# Recognizing a RelE/ParE family toxin with a nanobody

A surface that mixes hydrocarbon with charged and polar groups poses a double problem: a binder must cover the greasy parts while compensating each polar group that it strips of water. The target here, a type II toxin-antitoxin system RelE/ParE family toxin from Actinomycetes, presents such a surface, built mostly from strands and loops.

Target sequence: MTDAWTWEYNPDAEHVIAGFPPTVILEVERLADQLAILGRDAVHAGRGPLHGGGLRTLDLYGGRGFLNFIVAEHLRLVLIVRVTWMD

Starting nanobody: QWQLVESGGGLVQAGGSLRLSCTASGFTVSTVRMGWYRQTAGNEREWVAFINIGGRTRYADSVKGRFTISRDNAKNTVYLQMNSLKPEDTAVYYCAAAYYDYDNDDYLREYWGQGTPVTVSS

A model of the two together, with the target as the first chain:
């Protein structure tokens, strides 16, 4: 049985990524695709609570920015809730 | 307080159609993410279709071209139109909603209906 996971911006792309450089947006979406491929294992990806889950963080471009995500495990959904870009 | 009630399931012949409904109370369906999932005995729930807050839709590969998710904001209802049904579509179908509360960053609410069974006979 295939686990069908997906991801989405929360509440939408305008709130999360509007005004960011296209290269940053592409990298965020590449990472989001990888989180969806991880599926349930995304609860341990990046930095966050030691036991997994909760609000989690991935670095962008070696720490020049980061994204925050939440894994909605029962809905098989990764939510990208915030992106921070320092330059 | 927040509730989702599915309806429209039943027995149908292969090749037939059904429309499932999911009526929400306690919230407005256009303000949250809504999806349809299905589950067969002994297996995990499988994602079927998703509609985001902006109205964009996505589908699992197994149902693309056959199933359509939509919503009617006046009725506070989300639909799953299922066409060209196959025996492999036999499952209990669940409506779900997800809400992330920015005032409580560690809080994700997930709401599920009770499910509506669909049986597709060959």
């Amino acid at each position: 049985m295939t686990d069908a996971w997906t991801w989405e911006y929360n509440p939408d792309a305008e709130h999360v990524i509007a005004g960011f450089p296209p290269t940053v947006i592409l990298e965020v979406e590449r990472l989001a695709d990888q989180l969806a491929i991880l599926g349930r294992d995304a609860v341990h990806a990046g930095r966050g609570p030691l036991h997994g889950g909760g609000l989690r963080t991935l670095d962008l471009y070696g720490g020049r920015g980061f994204l925050n995500f939440i894994v909605a495990e029962h809905l098989r959904l990764v939510l990208i809730v915030r992106v921070t870009w320092m330059d | 307080q927040w509730q989702l009630v599915e309806s429209g399931g039943g027995l149908v012949q292969a090749g037939g159609s059904l429309r499932l409904s999911c009526t929400a109370s306690g919230f407005t369906v256009s303000t949250v993410r809504m999806g349809w999932y299905r589950q067969t005995a002994g297996n995990e729930r499988e994602w079927v279709a998703f509609i985001n807050i902006g109205g964009r839709t996505r589908y699992a590969d197994s149902v693309k071209g056959r199933f359509t998710i939509s919503r009617d904001n006046a009725k506070n209802t989300v639909y799953l139109q299922m066409n060209s049904l196959k025996p492999e579509d036999t499952a209990v179908y669940y409506c779900a909603a997800a809400y992330y509360d920015y005032d409580n960053d560690d809080y994700l609410r997930e709401y599920w209906g009770q499910g509506t069974p669909v049986t597709v006979s060959s």

Every structure here is computed rather than measured, as is every judgment that a mutation strengthens, weakens or preserves binding. Numbering is sequential along each chain and follows no antibody scheme. Mutations are always in the binder, either its framework or its CDR loops, and each variant is made from the running best, initially the starting design.

## Lysine in place of Tyr100, methionine in place of Leu108

Lys100 with Met108 leaves the predicted hold on the target looser than in the running best. In CDR3, Tyr100 lies against target Ile70 and Val81, and Leu108 against target Ile70 and Ala72. The variant cannot be placed reliably. A charge may suit this nonpolar patch poorly, but the two mutations cannot be separated.

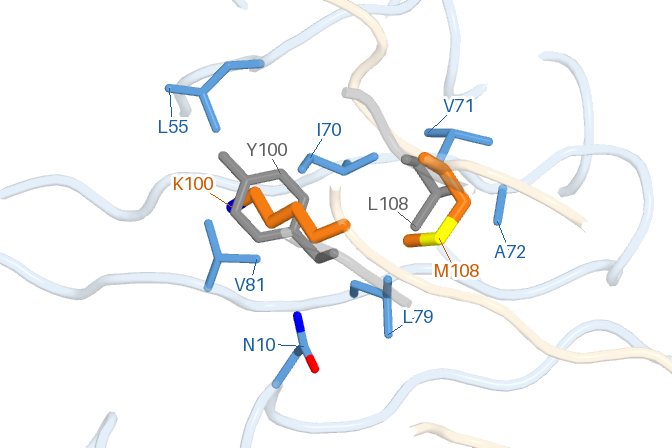
Lys100 and Met108 (orange) replace tyrosine and leucine (gray) near target Ile70, Ala72 and Val81 (blue). The close-ups each come from a single predicted structure, whose polar contacts are dashed; the description keeps to bonds found in a majority of the models.

## Lysine in place of both Arg58 and Tyr102

Introducing both lysines keeps the predicted affinity about level, and neither is retained. Position 58 trades a hydrogen bond to target Thr6 for one to the target's Trp7 backbone and a salt bridge with its Glu8. Position 102 loses its contacts with target Asn10, Pro11 and Val81. Gain and loss may cancel.

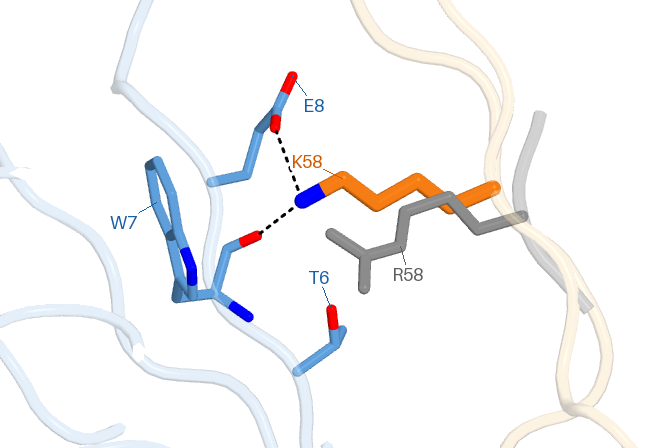
Lysine replaces Arg58 near target Thr6, Trp7 and Glu8.

## Isoleucine in place of Asp106

In the Ile106 variant, modelled binding is weaker than in the running best. Asp106, in CDR3, only grazes target Leu55, and the variant yields no dependable pose, so the contacts offer no explanation.

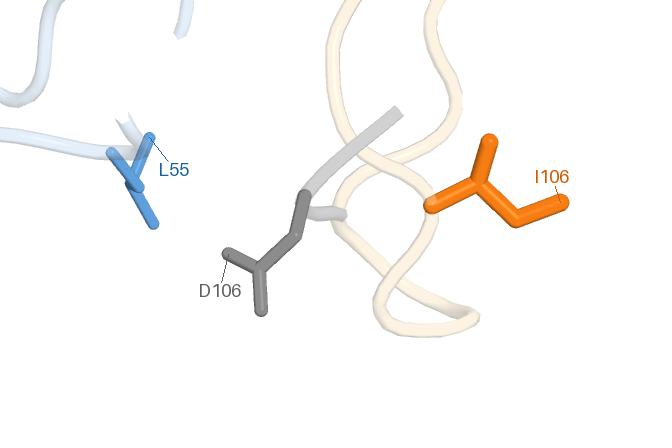
Isoleucine replaces Asp106 near target Leu55.

## Phenylalanine in place of Tyr102

The Phe102 mutant shows enhanced predicted binding and becomes the running best. Tyrosine hydrogen-bonds to the target's Asn10 backbone and touches its Pro11 and Val81. Phenylalanine rests instead on target Val81 and Arg82, perhaps because a ring without a hydroxyl is freer to settle there. Elsewhere, binder Arg58 gains a salt bridge with target Glu8, while binder Arg33 loses its hydrogen bond to target Asn10.

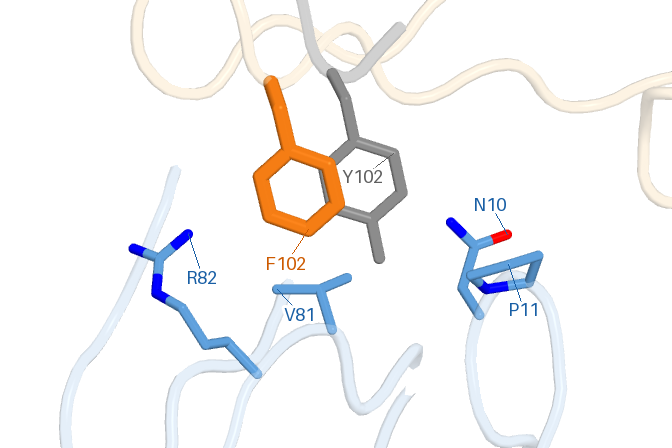
Phenylalanine replaces Tyr102 among target Asn10, Pro11, Val81 and Arg82.

## Tyrosine in place of Phe50, valine in place of Tyr100

Tyr50 with Val100 leaves the predicted hold far tighter, and both are carried forward. Phe50, in CDR2, touches target Thr6 and Leu77. Tyrosine lies against target Glu8, Leu75 and Leu77 and hydrogen-bonds to the glutamate, matching both sides of this mixed patch. The smaller Val100 keeps target Ile70 but exchanges Val81 for Asn10.

The whole binder shifts, and its Arg33 regains the hydrogen bond to target Asn10. This variant alone cannot divide the credit between the mutations.

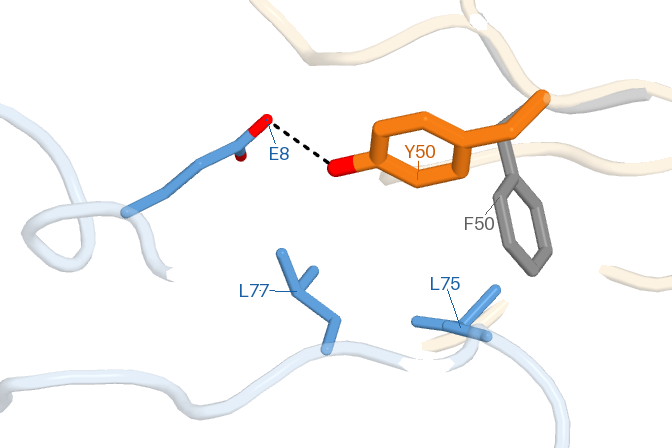
Tyrosine replaces Phe50 near target Glu8, Leu75 and Leu77, with the old binder laid onto the new pose.

## Glycine in place of Arg58

Introducing Gly58 lowers the predicted affinity. The arginine now leans on target Thr6 and hydrogen-bonds to the target's Leu75 backbone, whereas glycine, lacking a side chain, makes no lasting contact. Binder Arg33 also loses its hydrogen bonds to target Tyr9 and Asn10, suggesting that the disturbance spreads.

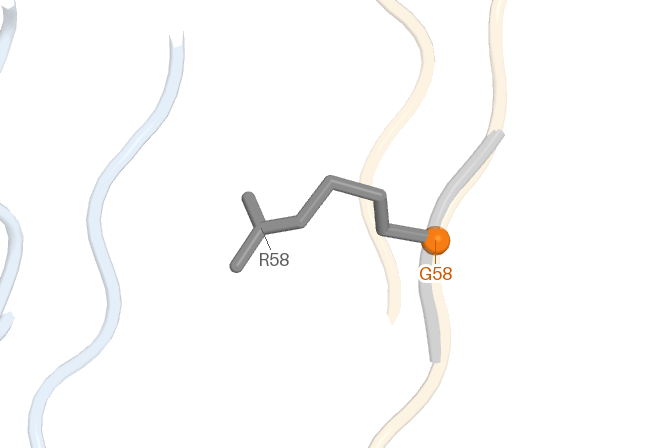
Glycine replaces Arg58, with the old binder laid onto the new pose.

## Isoleucine in place of Asp106, revisited

In this Ile106 variant, computed binding is stronger, and the mutation joins the running best. Both side chains contact target Leu55, but hydrocarbon is plausibly a better partner for leucine than a carboxylate is. Binder Tyr107 meanwhile eases away from target Gly53 and Gly54. The same mutation fared worse before Tyr50, Val100 and Phe102 were present, so its value appears to depend on how the loop is seated.

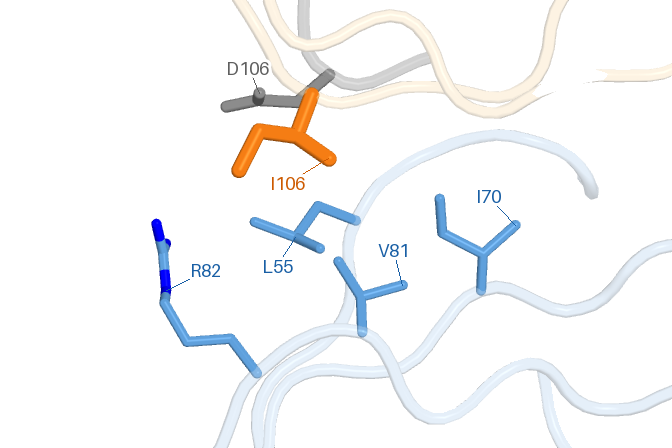
Isoleucine replaces Asp106 near target Leu55, Ile70, Val81 and Arg82.

## Tryptophan in place of Ile106

The Trp106 mutant shows diminished predicted binding. The indole keeps the contact with target Leu55 and also reaches Val81 and Arg82, while binder Trp47 loses target Asp3. The wider contact does not explain the decline, although accommodating so large a ring may carry a cost.

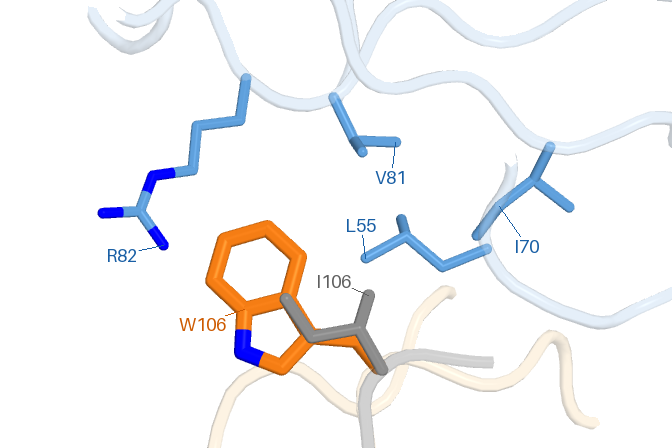
Tryptophan replaces Ile106 near target Leu55, Val81 and Arg82.

## Proline in place of Arg33

Pro33 leaves the modelled hold far looser. Arg33, in CDR1, forms a salt bridge with the target's Glu8, hydrogen-bonds to its Asn10 and Tyr9 backbone, and lies along its Leu75 and Leu79. Proline touches only target Leu77. It has neither charge nor hydrogen-bond donors, and the uncompensated loss probably accounts for the drop.

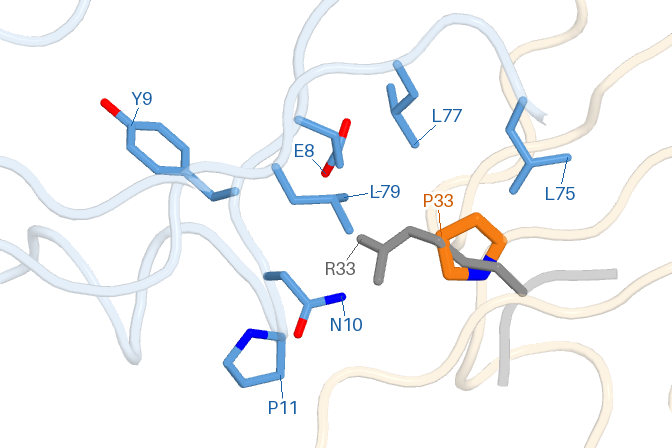
Proline replaces Arg33 near target Glu8, Tyr9, Asn10 and Leu77.

## Phenylalanine in place of Tyr107

Introducing Phe107 keeps the expected affinity about the same, so tyrosine stays. Tyr107 merely brushes target Gly53, Gly54 and Ile70, and phenylalanine is similarly peripheral. The hydroxyl seems to contribute little.

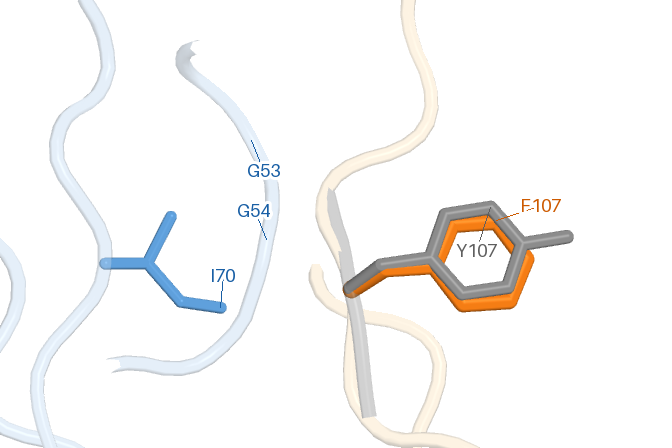
Phenylalanine replaces Tyr107 near target Gly53, Gly54 and Ile70.

## Leucine in place of Arg33, methionine in place of Ile106

With Leu33 and Met106, predicted binding is far weaker than in the running best. Methionine maintains contact with target Leu55, but leucine only skims target Asn10, Leu77 and Leu79, and the binder shifts. Losing arginine's polar network is the likelier cause, though neither mutation is isolated.

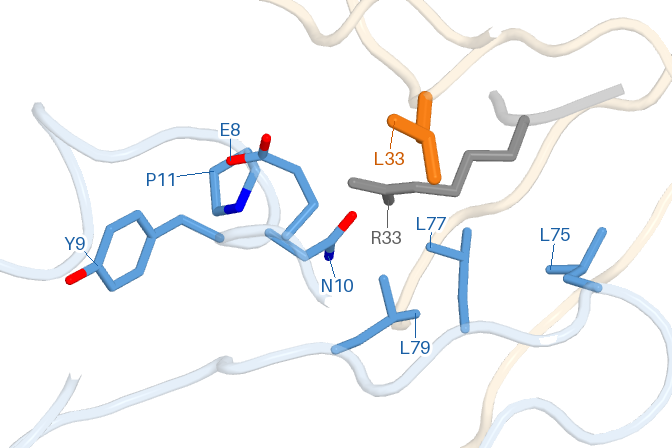
Leucine replaces Arg33 near target Asn10, Leu77 and Leu79.

## Phenylalanine in place of Tyr50

The Phe50 mutant shows greatly diminished predicted binding. Without the hydroxyl, the ring loses its hydrogen bond to target Glu8 and its packing against Glu8 and Leu77, retaining only Leu75. Binder Phe102 also parts from target Val81. This reversal isolates one half of the earlier double mutation and suggests that the hydroxyl anchors the ring. The share owed to Val100 remains unknown.

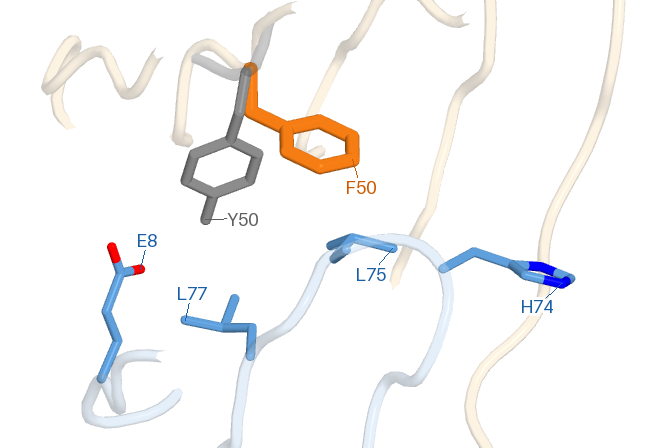
Phenylalanine replaces Tyr50 near target Glu8, Leu75 and Leu77.

## Histidine in place of Arg33

His33 leaves the computed hold looser. It preserves the hydrogen bond to target Asn10 and contact with Leu79, but gives up the target's Glu8, Tyr9 and Leu75. Keeping part of the polar network may explain why this shorter, mostly neutral side chain costs less than proline.

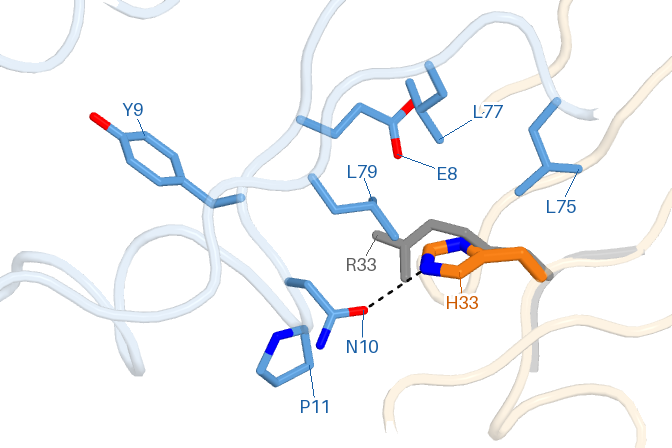
Histidine replaces Arg33 near target Glu8, Asn10 and Leu79.

## Isoleucine in place of Arg33, phenylalanine in place of Leu108

Introducing Ile33 and Phe108 keeps the predicted affinity roughly unchanged, and the running best stands. Isoleucine retains packing against target Leu75 and Leu79 but none of arginine's polar bonds. Leu108 touches target Gly53 and Ala72, with a hydrogen bond between its backbone and the glycine's; phenylalanine instead covers target Ile70, Ala72 and Leu79. Added nonpolar burial may offset the polar losses, but neither mutation is tested alone.

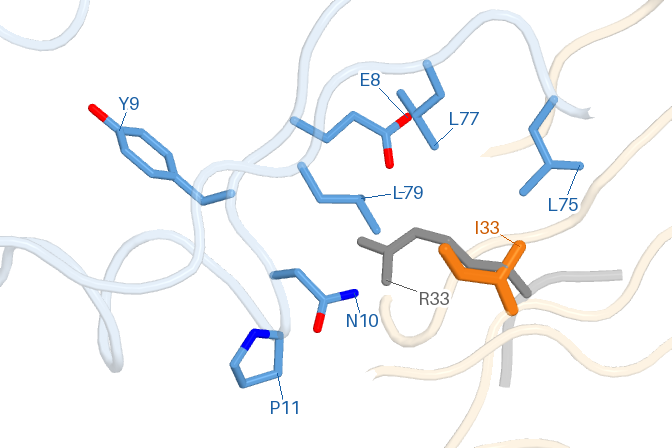
Isoleucine replaces Arg33 near target Glu8, Leu75 and Leu79.

## Histidine in place of Leu108

In the His108 variant, modelled binding is far weaker. Leucine fits against target Gly53 and Ala72, whereas histidine gives no trustworthy pose. A polar imidazole may be costly to bury in these largely nonpolar surroundings.

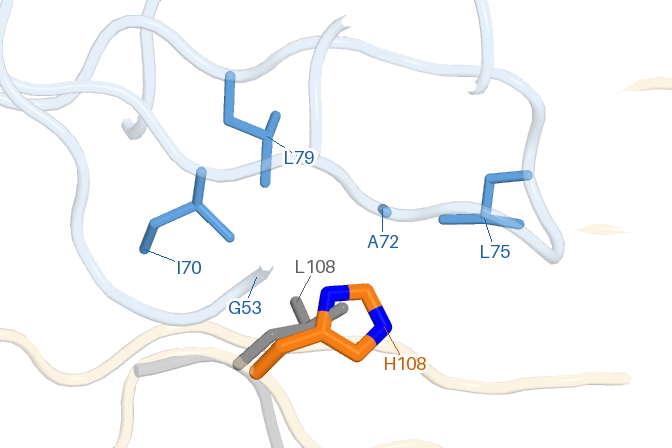
Histidine replaces Leu108 near target Gly53, Ile70 and Ala72.

## Aspartate in place of Glu110

The Asp110 mutant roughly preserves predicted binding and is not adopted. Either carboxylate hydrogen-bonds to target His74. The shorter one also rests against that histidine, and binder Tyr37 gains a hydrogen bond to it, without evident benefit.

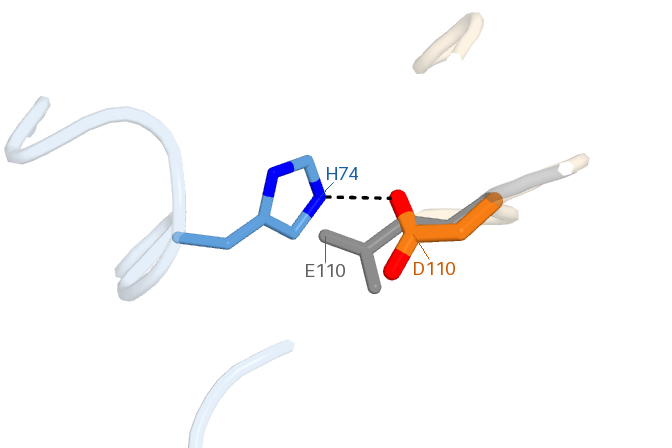
Aspartate replaces Glu110 beside target His74.

## Glutamate in place of Val100

Glu100 leaves the predicted hold far looser. Valine sits against target Asn10 and Ile70, while the glutamate variant has no reliable placement. As with the earlier lysine, the expense of removing water from a charge is a plausible cause.

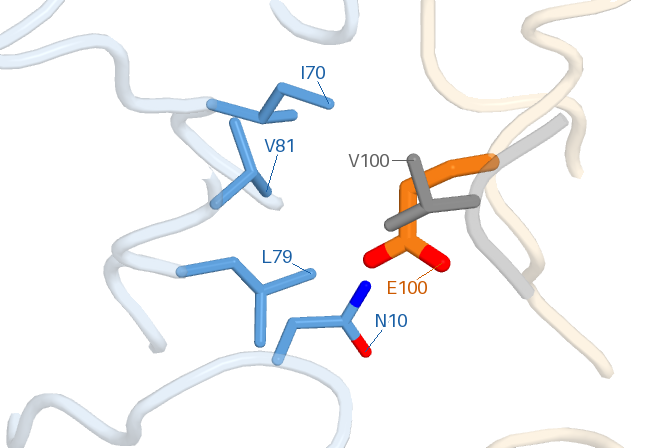
Glutamate replaces Val100 near target Asn10, Ile70, Leu79 and Val81.

## Methionine in place of Arg58

Introducing Met58 lowers the computed affinity. Methionine still touches target Thr6 but cannot reproduce arginine's hydrogen bonds to the backbone of target Leu75 and Arg76. Together with the glycine result, this suggests that the position needs a donor as well as length.

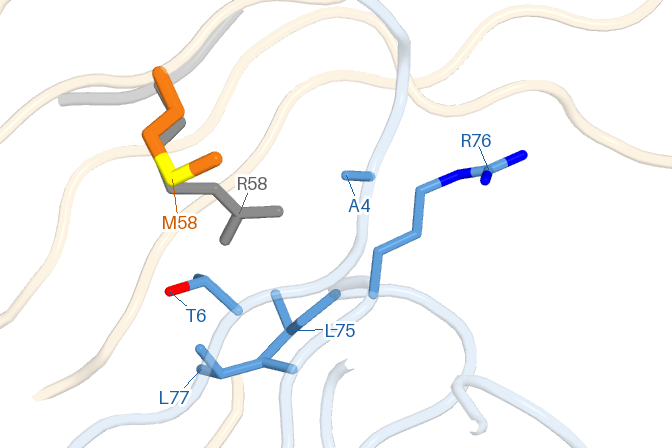
Methionine replaces Arg58 near target Thr6, Leu75 and Arg76.

## Valine in place of Arg33

In the Val33 variant, predicted binding is far weaker. Of arginine's partners, valine keeps only target Leu75, and binder Arg58 loses its hydrogen bond to that residue's backbone. The small side chain apparently sacrifices the polar network with no added packing to compensate.

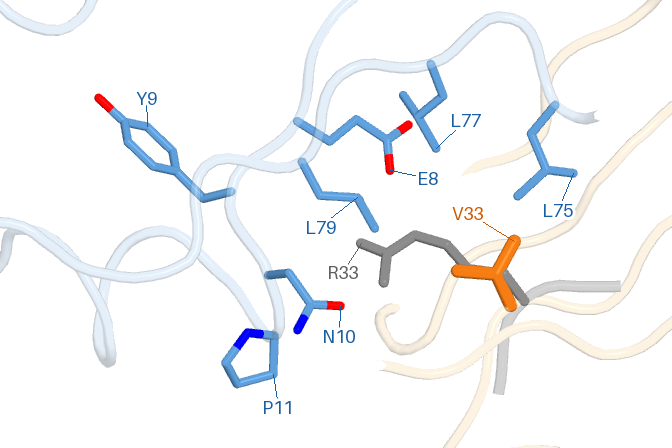
Valine replaces Arg33 near target Glu8, Asn10 and Leu75.

## The overall best design

The best design has tyrosine in place of Phe50, valine in place of Tyr100, phenylalanine in place of Tyr102 and isoleucine in place of Asp106. Its predicted binding is far better than that of the start, and its interface is modelled with moderate confidence.

Final sequence: QWQLVESGGGLVQAGGSLRLSCTASGFTVSTVRMGWYRQTAGNEREWVAYINIGGRTRYADSVKGRFTISRDNAKNTVYLQMNSLKPEDTAVYYCAAAYVDFDNDIYLREYWGQGTPVTVSS

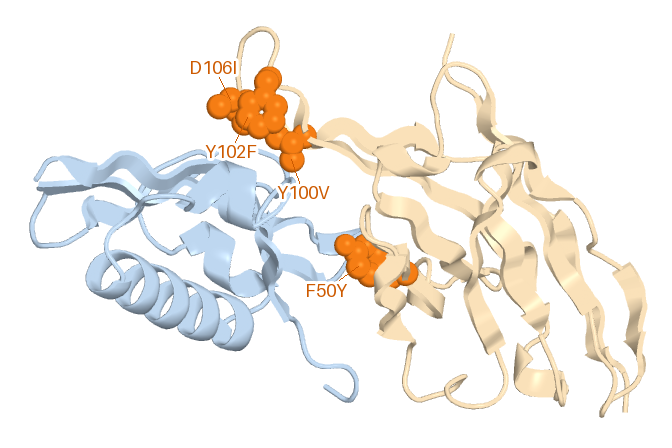
The final complex, with the target pale blue, the binder pale orange and the side chains that differ from the start as orange spheres.

## What this target wants from a binder

The predictions favor hydrogen-bond donors gathered around target Glu8: binder Arg33 and Tyr50, accompanied by Asn52. They also favor a long donor at binder position 58, where arginine reaches the target backbone. Binder Tyr37, Trp112 and an acid of either length at 110 meet target His74.

In CDR3, the preference is for nonpolar side chains: valine at 100 against target Ile70, phenylalanine at 102 against target Val81, leucine at 108 against target Ala72 and, once the other mutations are present, isoleucine at 106 against target Leu55.

The predictions disfavor charge at 100, histidine at 108, tryptophan's bulk at 106 and removal of the donors at 50 or 58. They also favor keeping Arg33, whose replacement is tolerated only in the variant pairing Ile33 with Phe108.